# Side-chain changes in a minibinder against a CRM domain-containing protein

The target, a CRM domain-containing protein from Lactobacillaceae, presents a site where nonpolar side chains lie among aspartates and glutamates. A binder must cover the nonpolar surface without stripping water from the carboxylates and leaving them unpaired. All complexes described here are computer models, and every outcome is a prediction drawn from them, not a measurement.

Target sequence: MIIKGKKNSFLRGKAQTIKPLIQIGHEGLSDNLLDQIELQVNKNELIKISLLQNTMVDANGLIDALTEFDDQIVPVQTIGSKVVIYKKAPKIKNRKISLELEKI

Starting minibinder, 63 residues: SLEDMTSTQLEALAEKVKPAQRRTLASLAGNGVSPAEVKRIRKKAVTIVWQFLKMIKKTKARE

Co-folded model of the target and the binder:
């Protein structure tokens, strides 16, 4: 999935004020970390992931793995060691950013 | 064995494994395997790809 133009700019703007919820270090993408990423993106729709210096994985590898894991995950931005992803929440009660995107 | 492979051989193998895993997951979903079970298998598939990336980086450092 691709989000382009004004919708992507909106997400990048939102991303400036969010803090990394998830950090990926030496152990990489474990089952537990994938579960945490899924939980957080399903709840918050827009999350920031930090790649720690001791990780074996770069941003492109992370994006490839996450989109393979869930094809509804959309990469938004990569700045330095931080990757921002978006997903429309499966539960309606958690749909906030996705509702704003639909109005753009 | 995987330990004897060059980084180039490991990269080639990983590129064969990824689409094979995608085909398997699509077949399971198409044959009515529950979404929860498909997700569990998908997590394992992603972990396997991470192991390849780890081995490739480690092997390149030795080459």
């Amino acid at each position: 999935m691709i989000i382009k133009g004004k919708k992507n700019s909106f997400l990048r703007g939102k991303a400036q004020t969010i803090k990394p919820l998830i950090q990926i270090g030496h152990e990489g993408l474990s089952d537990n970390l994938l579960d945490q990423i899924e939980l957080q993106v399903n709840k918050n729709e827009l999350i920031k992931i930090s790649l720690l210096q001791n990780t074996m994985v770069d941003a492109n590898g992370l994006i490839d793995a996450l989109t393979e894991f869930d094809d509804q995950i959309v990469p938004v931005q990569t700045i330095g060691s931080k990757v921002v992803i978006y997903k429309k929440a499966p539960k309606i009660k958690n749909r906030k950013i996705s509702l704003e995107l639909e109005k753009i | 064995s995987l330990e004897d492979m060059t980084s180039t051989q490991l990269e080639a193998l990983a590129e064969k494994v990824k689409p094979a895993q995608r085909r398997t997951l699509a077949s399971l979903a198409g044959n009515g395997v529950s979404p929860a079970e498909v997700k569990r298998i998908r997590k394992k598939a992603v972990t396997i790809v991470w192991q390849f990336l780890k081995m490739i980086k480690k092997t390149k450092a030795r080459e």

Each round alters the template, the best design so far, and is compared with it. Changes carry forward only when the variant becomes the new template. The starting design has no reliably modeled position on the target.

## Round 1: p.Lys54His and p.Lys57Glu

Replacing these two lysines in binder helix 2 is expected to make little difference. Positive charge falls, but neither design docks convincingly, so there are no contacts to compare. The starting design remains the template.

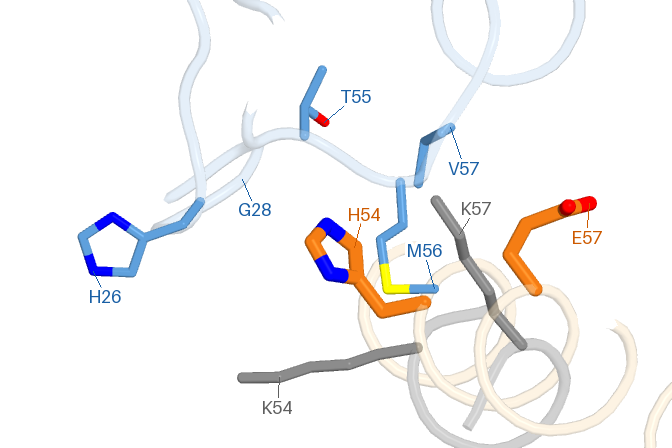
Binder changes p.Lys54His and p.Lys57Glu, with old side chains gray and new ones orange, appear with target Thr55, Met56 and Val57 in blue. In every panel, a dashed line is a polar contact in that particular model; the description keeps to bonds found in a majority of the models.

## Round 2: p.Arg42Gly and p.Trp50Met

This pair of helix 2 changes is expected to hurt. Placement stays uncertain, so contacts offer no explanation, although glycine generally destabilizes helices and methionine lacks tryptophan's broad ring.

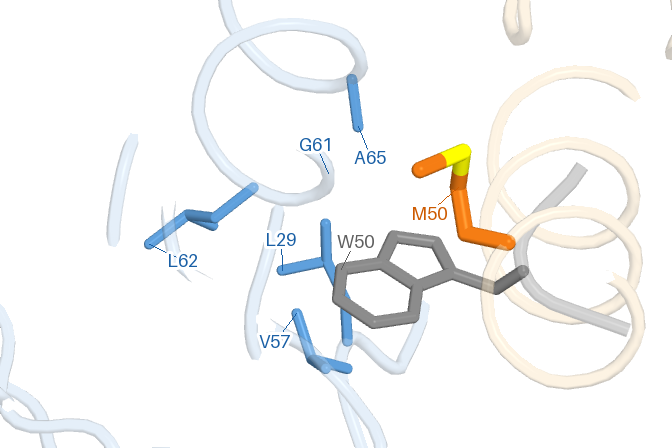
Binder p.Trp50Met is shown with target Leu29, Val57, Leu62 and Ala65.

## Round 3: p.Leu53His

Histidine in place of this helix 2 leucine is expected to help greatly. The binder now takes a defined position, with His53 against target Val57, Gly61 and Asp64 and hydrogen-bonded to Asp64. Imidazole probably suits this boundary because it can both cover nonpolar surface and bond to a carboxylate, whereas leucine can only do the former. The variant becomes the template.

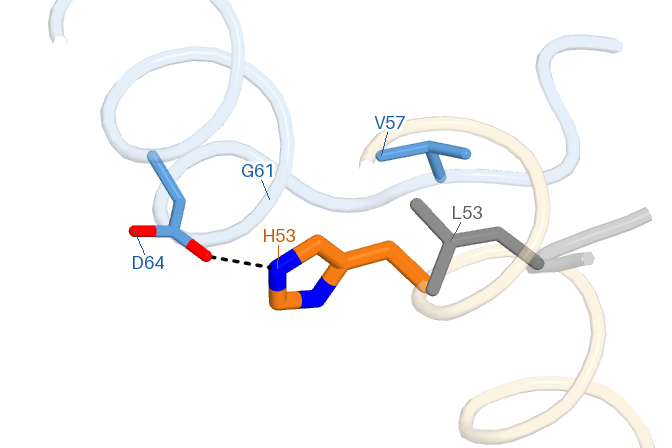
Binder p.Leu53His is shown with target Val57, Gly61 and Asp64.

## Round 4: p.Lys43Ile and p.Trp50Ile

Two isoleucines in helix 2 are expected to hurt badly. Binder position 43 gives up a salt bridge to target Asp35 and now touches Leu34 and Phe69. Binder Trp50 spans target Ile24, Gly28, Leu29, Thr55, Val57 and Leu62, while its replacement reaches only Leu29 and Ala65. Either lost charge pairing or poorer coverage could be responsible.

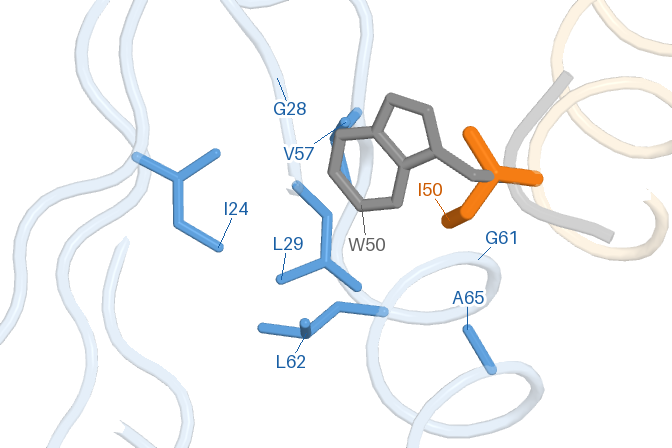
Binder p.Trp50Ile appears with target Ile24, Leu29, Val57, Leu62 and Ala65.

## Round 5: p.Lys58Ala

Trimming this helix 2 lysine to alanine is expected to be roughly neutral. Neither side chain keeps a lasting contact with the target, which may explain the tolerance. A hydrogen bond appears between binder Gln21 and target Glu68 without evident benefit, and the template keeps Lys58.

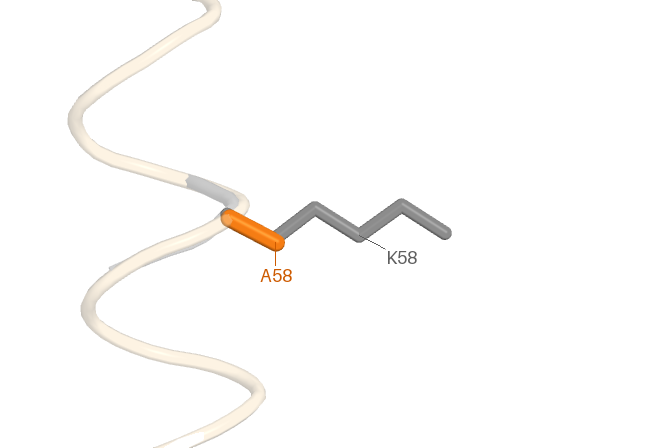
Binder p.Lys58Ala has no target residue near enough to draw.

## Round 6: p.His53Val

Valine at position 53 is expected to hurt severely. It only grazes target Met56, giving up histidine's packing and its hydrogen bond to target Asp64. Binder Lys18 also loses its salt bridge to that aspartate. As with the original leucine, a purely nonpolar side chain seems poorly matched here.

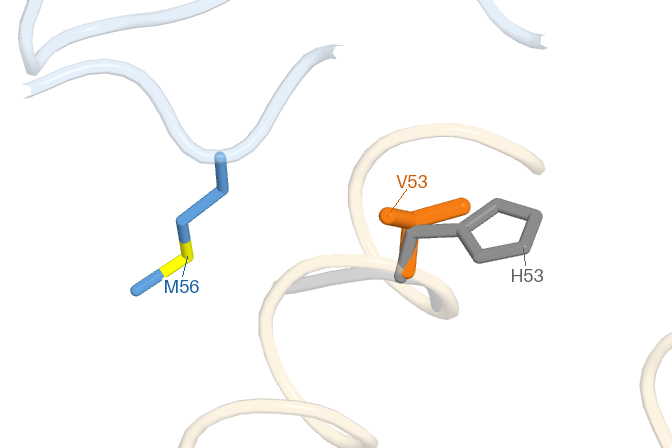
Binder p.His53Val is shown near target Met56, with the old binder superimposed on the new pose.

## Round 7: p.Trp50Phe

Although it retains an aromatic ring, phenylalanine at position 50 is expected to hurt greatly. It keeps target Gly28, Leu29 and Val57 and adds Ala65, but misses Ile24, Thr55 and Leu62. Binder His53 also parts from target Val57. This mostly nonpolar patch appears to need the reach of the larger indole.

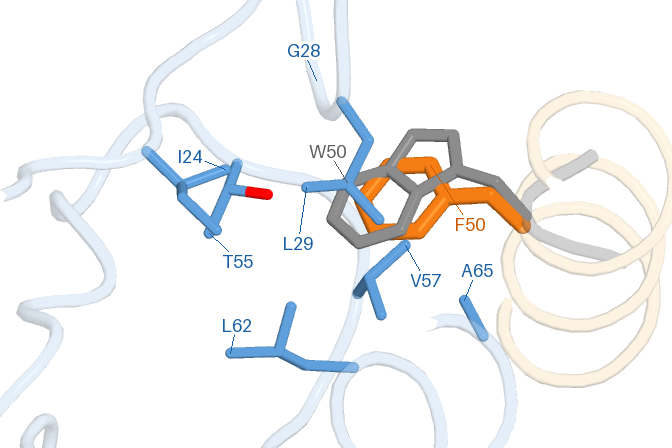
Binder p.Trp50Phe appears with target Ile24, Leu29, Thr55, Val57 and Leu62.

## Round 8: p.Arg42Phe, p.Lys43Ile and p.Val49Asn

Together, these helix 2 changes are expected to hurt sharply, and the binder no longer docks reliably. In the template, Arg42 rests on target Phe69, Lys43 pairs with target Asp35, and Val49 lies against target Asp64, Ala65 and Glu68. Removing positive charges and making a packing residue polar could both contribute.

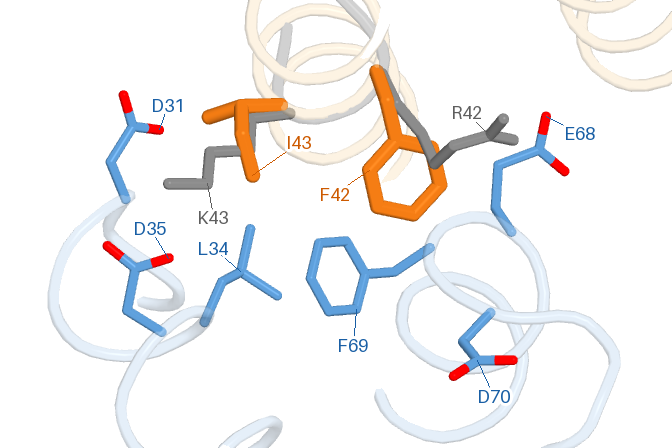
Binder p.Lys43Ile and p.Arg42Phe, overlaid on the earlier pose, are shown with target Asp31, Leu34, Asp35 and Phe69.

## Round 9: p.Thr47His, p.Lys54Glu and p.Lys57Gly

This helix 2 combination is expected to help. Binder Thr47 has no stable partner, whereas His47 touches target Ser30 and hydrogen-bonds to Asp31 and the Leu29 backbone. Binder position 54 shifts from target Met56 to Val57, and position 57, which covers both as lysine, only brushes Met56 as glycine. The new hydrogen bonds may contribute, but no change is tested alone. All three enter the template.

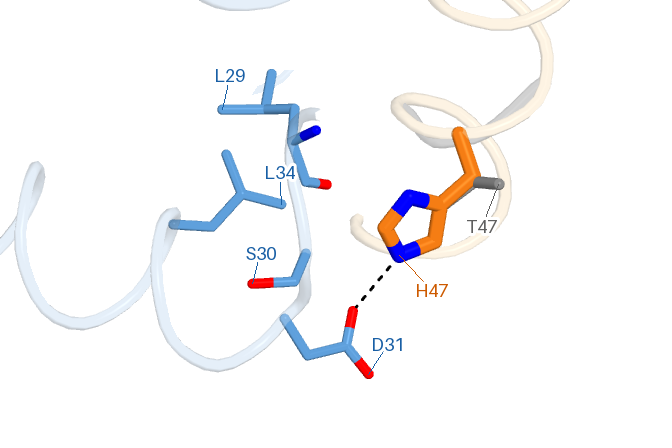
Binder p.Thr47His is shown with target Leu29, Ser30 and Asp31.

## Round 10: p.Gln21Asn, p.Arg42Ile and p.Lys58Arg

These changes, spread over both helices, are expected to hurt substantially. The altered positions keep their respective target partners, Glu68, Phe69 and Met56, so direct contacts explain little. The cost may be indirect: binder Arg22 loses its salt bridge to target Glu68, and binder Lys43 leaves target Phe69.

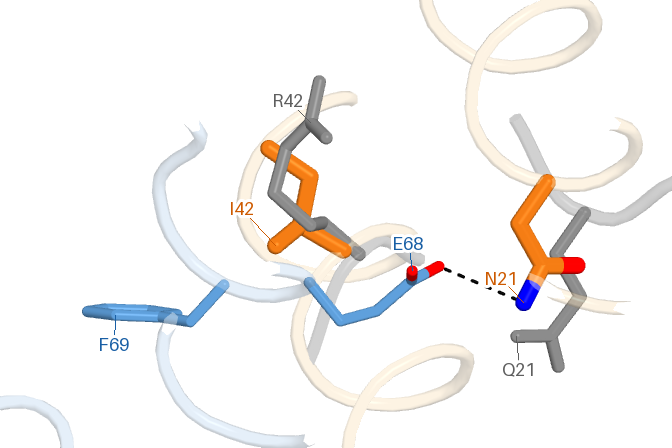
Binder p.Arg42Ile and p.Gln21Asn appear with target Glu68 and Phe69.

## Round 11: p.Val49Phe

Enlarging Val49 to phenylalanine is expected to hurt badly. Valine fits against Asp64, Ala65 and Glu68 on a target helix, while the ring meets only Glu68. Binder His47 also loses its hydrogen bond to the target Leu29 backbone. The ring is probably too bulky for this close approach between helices.

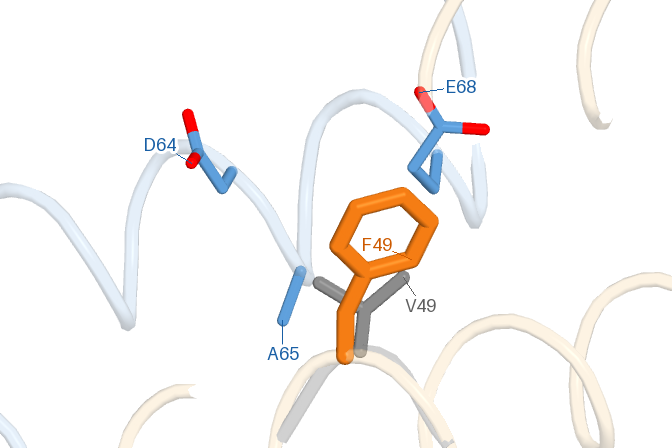
Binder p.Val49Phe is shown with target Asp64, Ala65 and Glu68.

## Round 12: p.Val46Ile and p.His53Ser

This helix 2 pair is expected to hurt greatly. Binder Ile46 retains valine's contacts with target Leu34, Glu68 and Phe69 but loses Ala65. Binder Ser53 touches only target Val57 and appears too short to bond to Asp64. The two effects cannot be separated.

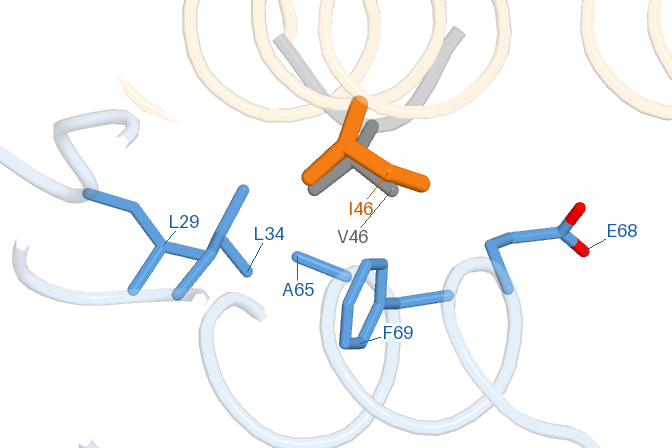
Binder p.Val46Ile appears with target Leu34, Ala65, Glu68 and Phe69.

## Round 13: p.Arg42Val

On its own, valine at position 42 is expected to hurt. Like arginine it contacts target Phe69, yet binder Lys43 loses that ring and binder Arg22 trades its salt bridge with target Glu68 for a backbone hydrogen bond. The same losses accompany isoleucine in round 10, suggesting that a branched, uncharged residue here unsettles other contacts.

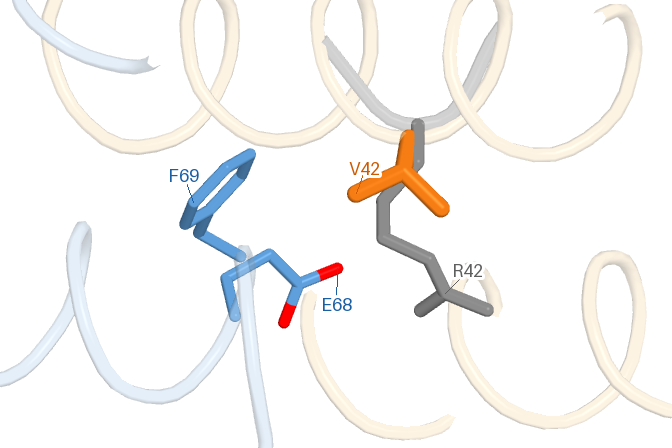
Binder p.Arg42Val is shown with target Glu68 and Phe69.

## Round 14: p.Ala45Met and p.Val49Met

Methionines at these two helix 2 positions are expected to hurt. Binder Ala45 skims target Glu68, while Met45 finds no lasting partner. Binder Met49 preserves valine's contacts, perhaps because it can flex. Binder Gln21 loses its hydrogen bond to target Glu68, but the contacts do not clearly explain the decline.

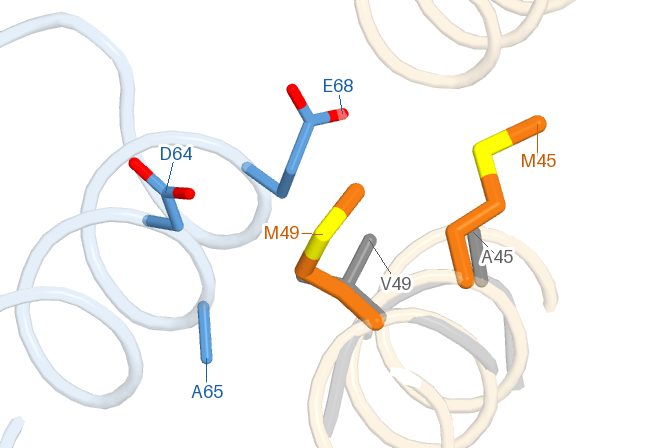
Binder p.Val49Met and p.Ala45Met appear with target Asp64, Ala65 and Glu68.

## Round 15: p.Glu15Leu and p.Val49Trp

The two changes are expected to hurt severely. Leu15, in binder helix 1, removes a negative charge near target Asp64 but makes no stable contact. Binder Trp49, like phenylalanine, keeps target Glu68 and loses Asp64 and Ala65. Excess bulk plausibly outweighs any relief from charge repulsion.

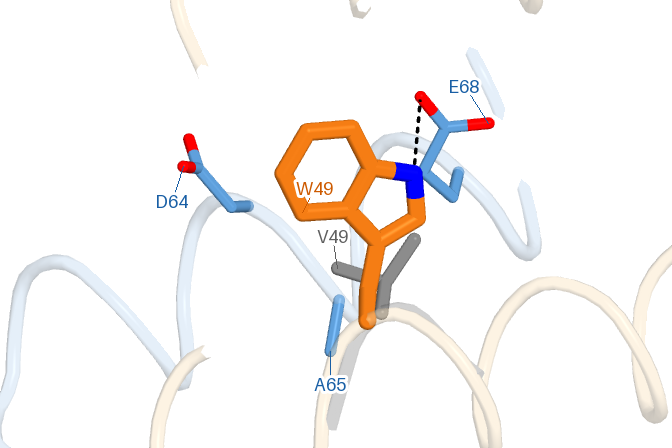
Binder p.Val49Trp is shown with target Asp64, Ala65 and Glu68.

## Round 16: p.Arg42Met and p.His53Asn

Methionine at 42 with asparagine at 53 is expected to hurt. Binder Met42 stays on target Phe69, though binder Lys43 loses it. Binder Asn53 retains target Val57 and Gly61 but makes no bond to Asp64. Polarity alone may therefore be insufficient at 53, although the loss of arginine could also account for the result.

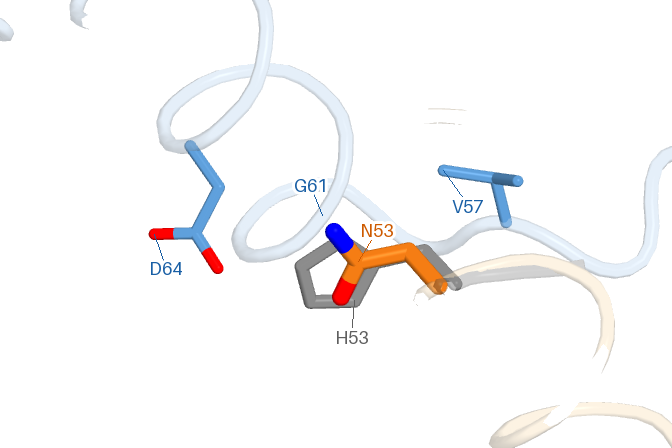
Binder p.His53Asn appears with target Val57, Gly61 and Asp64.

## Round 17: p.Lys18Asn

Exchanging this helix 1 lysine for asparagine is expected to hurt greatly. Its salt bridge to target Asp64 becomes a hydrogen bond from a neutral amide. The size of the penalty suggests that this aspartate favors a long, positively charged partner.

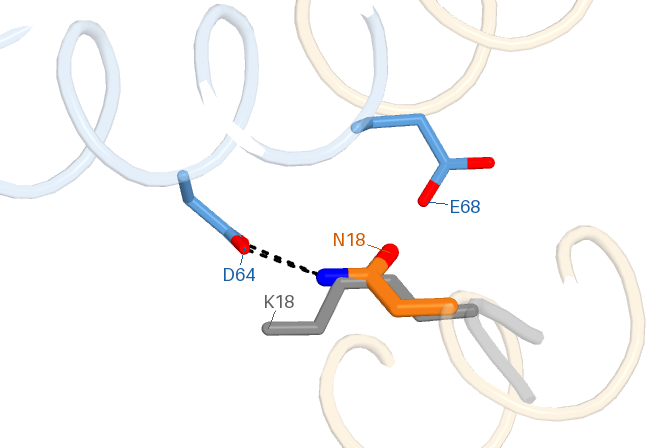
Binder p.Lys18Asn is shown with target Asp64 and Glu68.

## Round 18: p.Ala14Leu and p.His47Ile

These nonpolar replacements are expected to help. In binder helix 1, Leu14 just reaches target Asp64, where alanine has no stable contact. Binder Ile47 keeps target Ser30 but gives up histidine's hydrogen bonds, while binder Lys43 gains a salt bridge to target Asp31. That pairing may compensate, though neither change can be credited alone. Both enter the template.

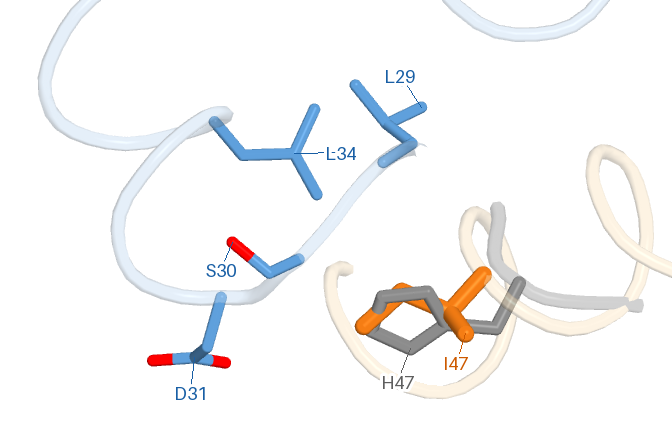
Binder p.His47Ile appears with target Leu29, Ser30 and Asp31.

## The final design

The round 18 variant is the best overall and is predicted to bind far better than the start. It differs by p.Ala14Leu, p.Thr47Ile, p.Leu53His, p.Lys54Glu and p.Lys57Gly.

Final sequence: SLEDMTSTQLEALLEKVKPAQRRTLASLAGNGVSPAEVKRIRKKAVIIVWQFHEMIGKTKARE

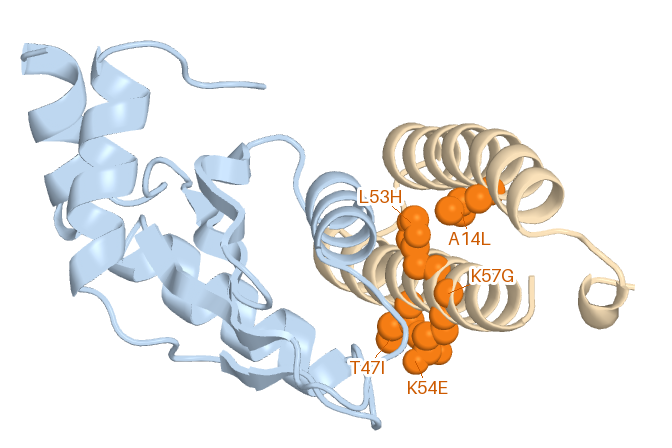
The final complex shows the target in pale blue, the binder in pale orange and side chains that differ from the start as orange spheres.

## What this target wants from a binder

The predictions favor an interface carried mainly by binder helix 2. Trp50 supplies a broad ring for the nonpolar patch around target Ile24, Leu29, Val57 and Leu62, and His53 combines packing with a hydrogen bond to target Asp64. Compact valines at binder positions 49 and, less certainly, 46 suit the close approach to target Ala65. Binder position 47 need not form hydrogen bonds.

Around this core, the models favor long, positive side chains. Binder Lys18 pairs with target Asp64, and binder Arg42 lies on target Phe69, each supported by a single change. Binder Lys43, altered only in combinations, pairs with target Asp31 and Asp35. Binder Arg22 and Lys39, both untested, pair with target Glu68 and Glu38, respectively.

The predictions argue against a smaller residue at 50, an aliphatic one at 53, aromatic bulk at 49, and removing the positive charges that face this acidic site.